A binder for this site on the recombinase domain-containing protein from Paludibaculum faces a mixed surface of strand edges, greasy side chains and charges of both signs. Any water it displaces from a polar group must be repaid with a new partner. All structures and binding changes here are computed, not measured in the lab.

The target sequence is: MGKSERVREVLTGPLTPGELDRRAAEGWHPVAVEWERLVDPAADWRPPVQEVPYGLRVAADNKHLEEHPEEVEIMLGILEGIVEDRPMSRIADELNRRGFRMRTDEAWTQSGVFELLPRLIDFSPRLFKREEWIERRRKLRHAAV

The starting design, a 66-residue minibinder with four strands, is: GEKRVEIFAQEVKREGGTRTLTVYLMVYDPDDPLSFEILANATVTLPADADPADRLVITWERDDDD

Predicted starting complex, target first:
């Protein structure tokens, strides 16, 4: 008799944490994800697919996300430029001079910086807590007095 | 907030009119940016101008022992 059982399920809607917990209580765990392209795509629901969040990367264990050191440094540089009221075109030029590139491997542009701002806002509480940024903020506030 | 289960992708290669993506099924707490856990993944190669998926299929496994 086989030692494991497998069942394939087509996603027809969002998978919820409650459903995941219920399946886990019955001993089920996910082991594979498959993409299917339909010859006649008339599906009622298509899974929303997002990029891995900027500033994060897949860790070496292939099970968790961790901070992406270079992308965090880029985000800190953009944050510093915004706080110092630098034009976004200048921020992009500075990133390029430091040898940084966008995920597309293209040079940074003003529009690239602008498009990252919503992510920067979401991630900023973590960035503000970093020791490097705390020191910069302290110096900036002191100079403004 | 309440945990979410969502699909994320990373382009790992673009070559010759095709692109290769790794797709991840993840669970995470939106209030903790380091809470992401990868439950399953797959790598797929498709035409560079194609949408990533029309539908996704999850394979569930259950062990009888232990």
């Amino acid at each position: 008799m086989g030692k494991s059982e497998r069942v394939r399920e087509v996603l027809t809607g969002p998978l919820t944490p409650g459903e995941l917990d219920r399946r886990a209580a019955e001993g089920w765990h996910p082991v594979a994800v498959e993409w299917e392209r339909l010859v006649d795509p008339a599906a009622d629901w298509r899974p929303p697919v997002q990029e891995v969040p900027y500033g994060l990367r897949v860790a070496a264990d292939n099970k968790h996300l961790e901070e992406h050191p270079e992308e965090v440094e880029i985000m800190l540089g953009i944050l510093e430029g915004i706080v110092e009221d630098r034009p976004m075109s200048r921020i992009a030029d500075e990133l390029n001079r430091r040898g940084f590139r966008m995920r597309t491997d293209e040079a940074w542009t003003q529009s690239g910086v602008f498009e990252l701002l919503p992510r920067l806002i979401d991630f900023s509480p973590r960035l503000f807590k970093r020791e490097e940024w705390i020191e910069r903020r302290r110096k900036l506030r002191h100079a403004a007095v | 907030g309440e945990k979410r289960v969502e699909i994320f992708a990373q382009e790992v290669k673009r070559e010759g009119g095709t692109r290769t993506l790794t797709v991840y099924l993840m669970v995470y707490d939106p209030d903790d940016p380091l809470s992401f856990e990868i439950l399953a993944n797959a790598t797929v190669t498709l035409p560079a101008d194609a949408d990533p998926a029309d539908r996704l299929v999850i394979t569930w496994e259950r062990d009888d022992d232990d």

With Ile7→Met/Gln10→Leu/Ile58→Leu/Trp60→Glu, this binder is predicted to grip the target far worse than the starting design. No reliable pose emerges. The binder's Trp60 normally lies among target Leu15, Leu20, Arg23, Trp28 and Pro30 and hydrogen-bonds to Glu9. Putting an acid into that largely greasy pocket is the likeliest problem, though the swap is not tested alone.

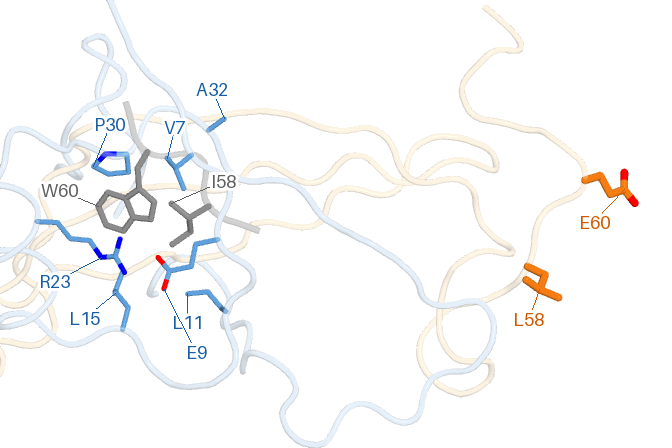
Trp60→Glu/Ile58→Leu, laid onto the earlier pose near target Glu9, Leu11, Leu15 and Arg23, with old side chains gray, new ones orange and target residues blue. The close-ups each come from a single predicted structure, whose polar contacts are dashed; the text goes by what most predictions agree on, which may be fewer bonds.

Engineered into the running best, Ile38→Asp/Ala40→Leu greatly loosens predicted binding, leaving no trustworthy pose. In the binder's third strand, Ile38 rests on target Val58 and Lys63, and Ala40 on Ala32. Aspartate may forfeit nonpolar contact, and leucine may crowd a space suited to a methyl group.

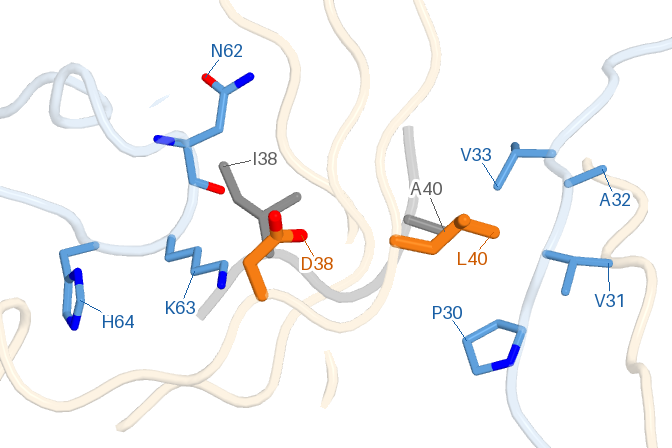
Ala40→Leu/Ile38→Asp beside target Ala32, Val33 and Lys63.

As a result of Ile7→Arg/Pro52→Val, predicted affinity decreases sharply, and the binder cannot be placed with confidence. Its Ile7 normally leans on target Val49, and its Pro52 on Trp35. Valine stays nonpolar, so suspicion falls mainly on the charge brought against Val49.

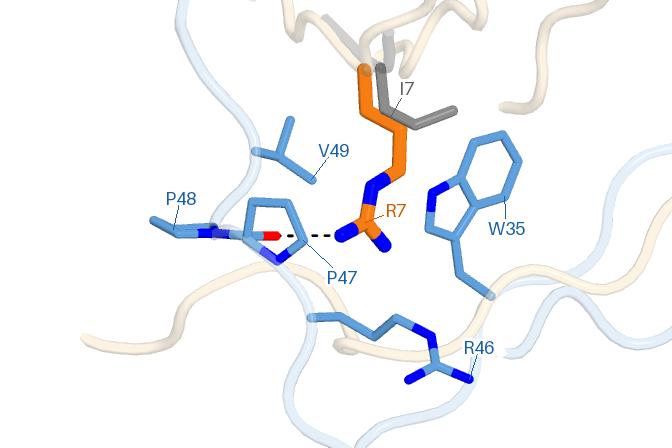
Ile7→Arg near target Trp35, Pro47 and Val49.

For Glu37→Arg/Val57→Leu, modelled binding is steady, and the running best stays. The binder's Glu37 only grazes target Lys63, whereas arginine reaches His64. In the fourth strand, Leu57 keeps valine's contacts with target Arg8, Val10 and Glu36 and adds side-chain contact with Glu34. Extra contact does not necessarily bring a gain.

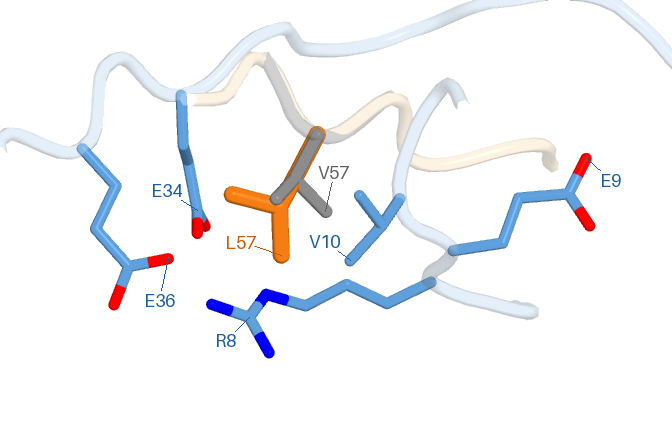
Val57→Leu among target Arg8, Val10, Glu34 and Glu36.

The Val44→Trp/Val57→Glu variant, set against the running best, is a weaker binder in the prediction. Its Trp44 still touches target Trp35 and adds Glu34. Its Glu57 forms a salt bridge with target Arg8 but also sits close to Glu34 and Glu36. Repulsion from those acids plausibly outweighs the bridge, a cost that neutral valine and leucine avoid.

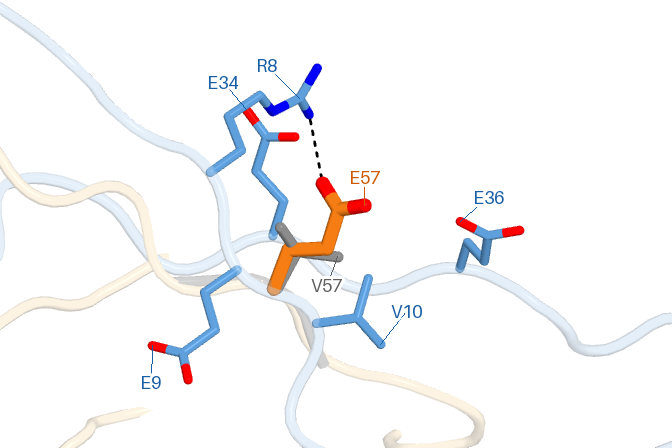
Val57→Glu among target Arg8, Glu34 and Glu36.

The thing to know about Phe8→Asn/Pro33→Val/Phe36→Val/Ile38→Gln is that it greatly weakens the predicted interaction. No dependable pose remains. The binder's Phe8 and Phe36 both normally touch target Pro53, with Phe36 also covering Leu56 and Leu65, while its Pro33 meets Phe123 and Arg126. Removing both rings and making position 38 polar probably strips away too much nonpolar surface.

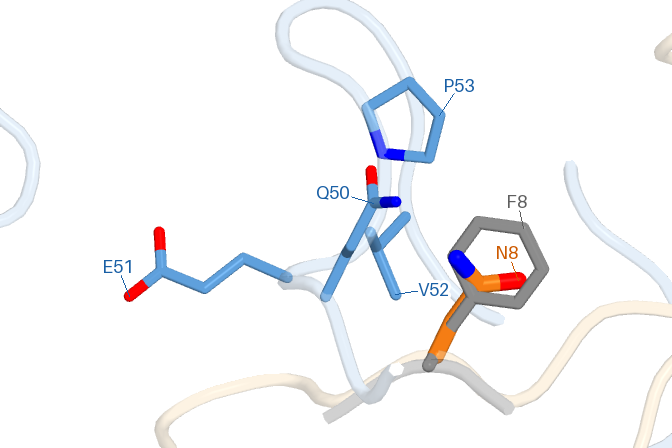
Phe8→Asn beside target Gln50, Val52 and Pro53.

With Lys3→Arg/Thr59→Val, the binder is predicted to grip the target better, and this variant becomes the running best. Its Arg3 keeps lysine's contact with target Pro17 and adds a salt bridge to Asp21. Its Val59 preserves backbone hydrogen bonds with target Val31 and Ala32 and now touches Glu34 too. Valine has threonine's branched shape without a hydroxyl to bury, so either swap could be helping.

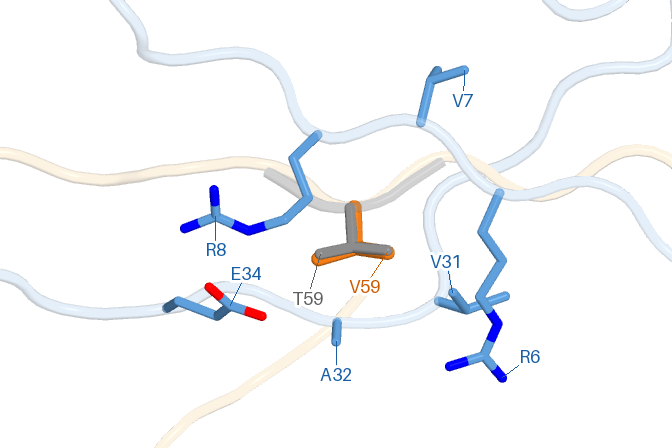
Thr59→Val among target Arg6, Val31, Ala32 and Glu34.

Introduced into the new running best, Gln10→His/Phe36→Asn/Asp54→Ile/Arg55→Tyr loosens modelled binding severely. The binder's Ile54 and Tyr55 give up salt bridges to target Arg46 and Glu36, respectively. Its Asn36 hydrogen-bonds to the backbone of target Leu65 but leaves Pro53 and Leu56. Although its His10 settles against target Glu51 and Val52, its Ile7 loses backbone pairing with Gln50, suggesting that the first strand has slipped.

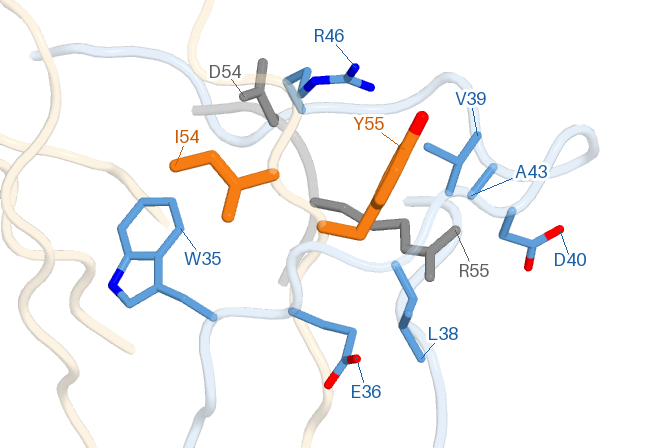
Arg55→Tyr/Asp54→Ile near target Trp35, Glu36, Val39 and Arg46.

Following Glu6→Lys/Phe36→Asp/Arg55→Met/Val59→Ile, computed affinity falls steeply, with no credible pose. The binder's Glu6 normally hydrogen-bonds to target Gln50, and its Arg55 pairs with Glu36, which methionine cannot do through charge. Placing aspartate at binder position 36, facing a greasy patch, also looks costly. The mild change at 59 cannot be judged in this company.

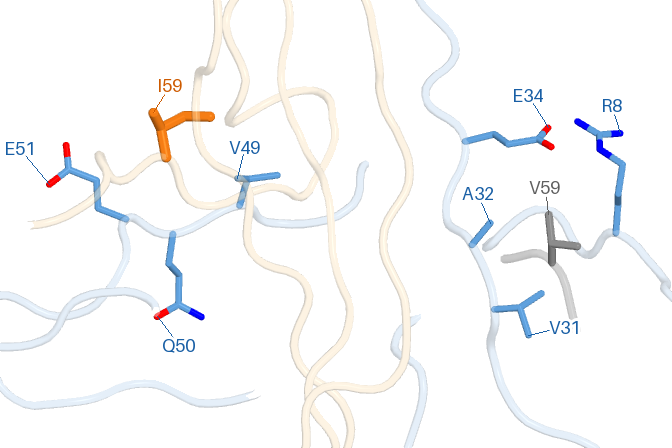
Val59→Ile, laid onto the earlier pose near target Arg8, Val31, Ala32 and Glu34.

For Ile7→Asn/Pro33→Gln/Phe36→Thr/Arg62→Trp, predicted binding is lower. The binder's Asn7 retains isoleucine's contacts, and its Gln33 trades target Phe123 for hydrogen bonds to Arg119 and Asp122. Its Thr36, however, holds only target Leu65, and its Trp62 exchanges a salt bridge with Glu5 for a hydrogen bond to the backbone of Glu26. The new polar contacts apparently fail to repay these losses.

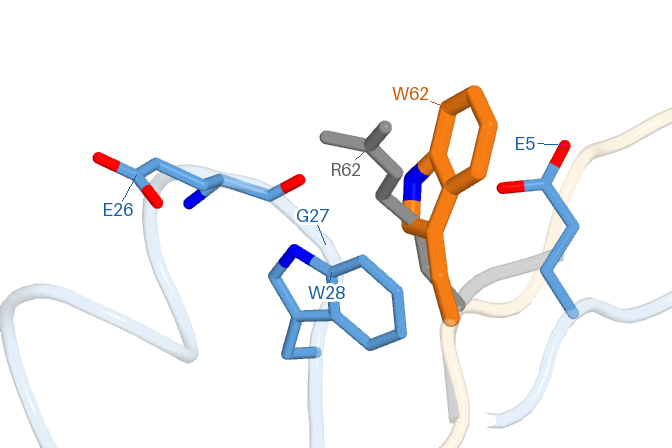
Arg62→Trp near target Glu5, Glu26, Gly27 and Trp28.

Compared with the running best, the Val5→Phe/Ile58→Gln variant is expected to bind more weakly. Its Phe5 extends from target Leu15 and Pro17 to Thr16 and Leu20, while its Gln58 keeps the backbone bond to Glu9 and the contact with Leu11. These contacts do not explain the decline, though an amide may be a poor neighbor for leucine.

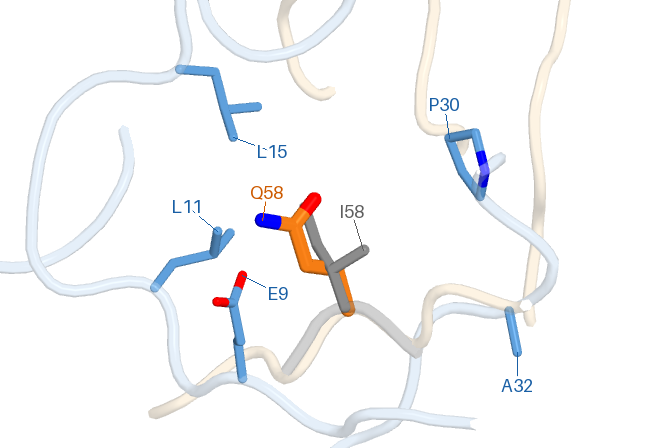
Ile58→Gln near target Glu9, Leu11, Leu15 and Pro30.

What matters about Pro33→Leu/Leu39→Tyr is that it weakens the modelled interaction. The binder's Leu33 touches target Arg126 as well as Phe123. Its Tyr39 keeps target Pro30 but loses Leu20, as does its Val27. Poorer packing around target Leu20 may be responsible, or the binder's loop may miss proline's stiffness.

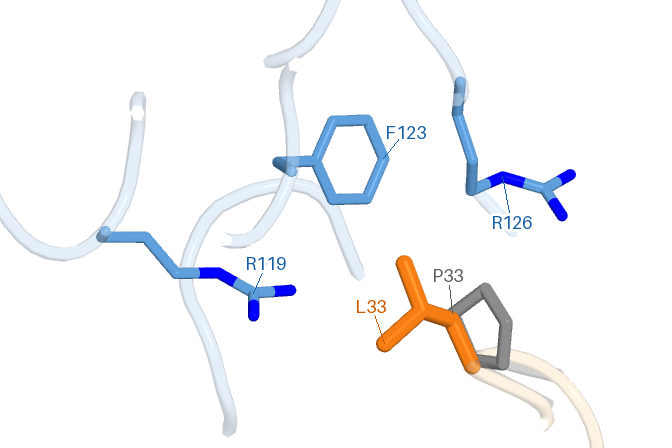
Pro33→Leu beside target Arg119, Phe123 and Arg126.

With Arg3→Val/Ala53→Val, the binder is predicted to grip the target worse. Its Val53 makes fuller contact than alanine with target Trp35 and Pro47, but its Val3, while still touching Pro17, cannot form the salt bridge to Asp21. This fits a useful role for Arg3 without proving it.

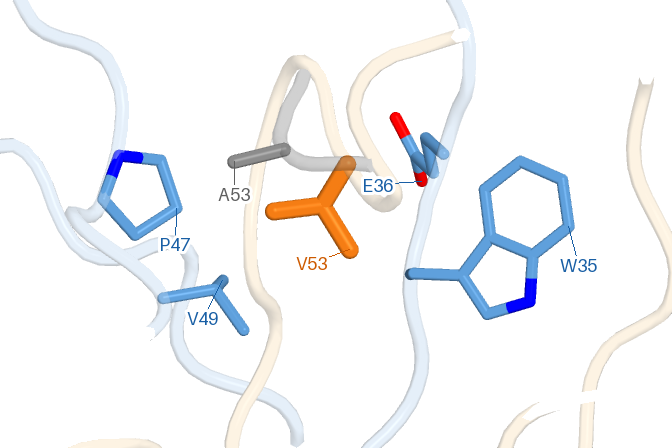
Ala53→Val near target Trp35, Pro47 and Val49.

Built into the running best, Tyr24→Leu/Leu56→Tyr loosens predicted binding drastically. The binder's Leu24 still meets target Val58, and its Tyr56 adds Val33 and Val49 to leucine's contacts with Trp35 and Pro47. Elsewhere, the binder's Val23, Pro33 and Leu34 lose target Trp35, Phe123 and Glu66, respectively. The larger ring may be wedging the surfaces apart, although the change at 24 could contribute.

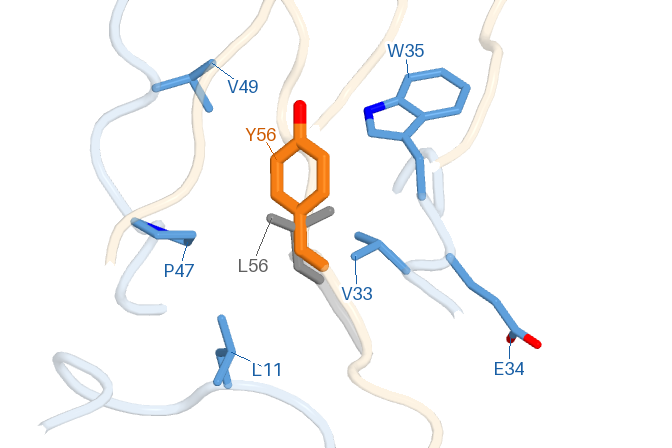
Leu56→Tyr among target Leu11, Val33, Trp35, Pro47 and Val49.

As a result of Pro52→Leu/Ala53→Asp/Asp54→Gly/Asp63→Ser, predicted affinity increases, and all four swaps enter the running best. In the binder's loop, Leu52 loses proline's backbone hydrogen bond to target Trp35 but lies against both Trp35 and Val49. The binder's Asp53 takes over pairing with target Arg46 from its Asp51 and Asp54, and its Arg55 gains a salt bridge to target Asp44. Its Gly54 and Ser63 hardly engage the target. Glycine's flexibility may let the loop settle differently, but the credit belongs to the set.

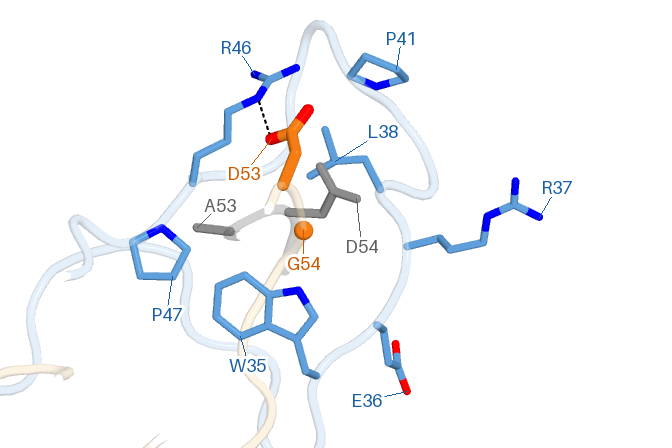
Asp54→Gly/Ala53→Asp near target Trp35, Arg37, Leu38 and Arg46.

For Ile7→Phe/Phe36→Tyr, computed binding holds steady, so neither swap is kept. The binder's Phe7 reaches beyond target Val49 to Leu11, Val33 and Pro47, though its Leu25 and Ala40 lose Val33, perhaps offsetting the gain. Its Tyr36 covers target Pro53, Leu56 and Leu65 just as phenylalanine does, consistent with the ring being what counts.

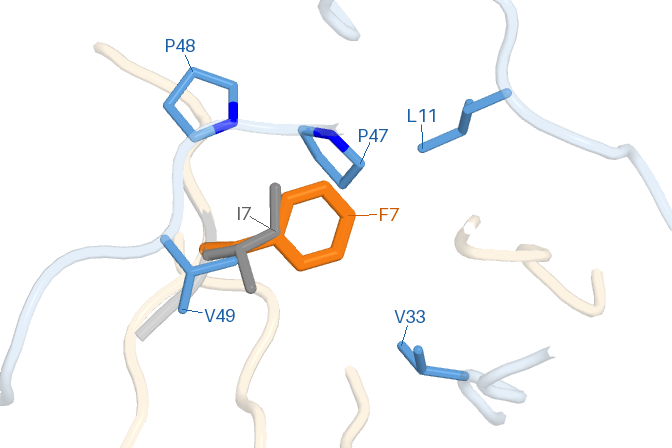
Ile7→Phe among target Leu11, Val33, Pro47 and Val49.

The best design overall carries Lys3→Arg/Pro52→Leu/Ala53→Asp/Asp54→Gly/Thr59→Val/Asp63→Ser. It is predicted to bind far better than the start, with a confidently modelled interface.

Its sequence is: GERRVEIFAQEVKREGGTRTLTVYLMVYDPDDPLSFEILANATVTLPADADLDGRLVIVWERSDDD

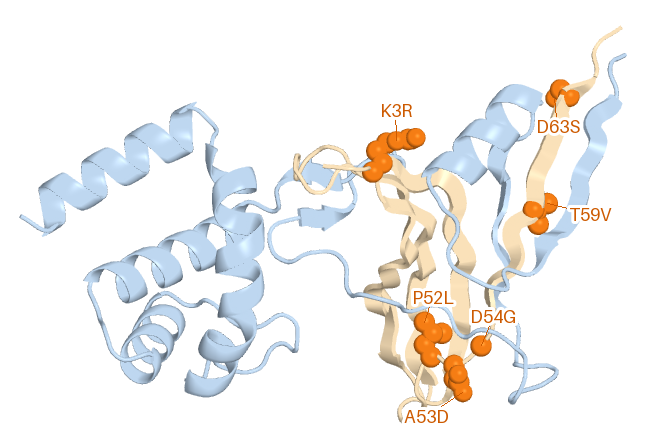
The whole final complex, with the target pale blue, the binder pale orange and side chains that differ from the start shown as orange spheres.

The predictions favor a binder whose fourth strand pairs with target backbone on both sides, along Lys3 to Leu11 and His29 to Glu36, while its first strand pairs with target Gln50 and Val52. On that frame, they favor tryptophan at binder position 60, aromatic rings at 8 and 36, and nonpolar side chains at 7 and 38. Moderately sized aliphatic residues suit binder positions 39, 52 and 56 through 59, with alanine at 40.

The favored charges each have a partner: binder Arg3 with target Asp21, Asp53 with Arg46, Arg55 with Glu36 and Asp44, Glu61 with Arg6, and Arg62 with Glu5. The predictions argue against charges facing greasy patches, an acid at binder position 57, a small residue at 36, and tyrosine at 39 or 56. Since every variant combines several swaps, these preferences remain inferences about individual positions.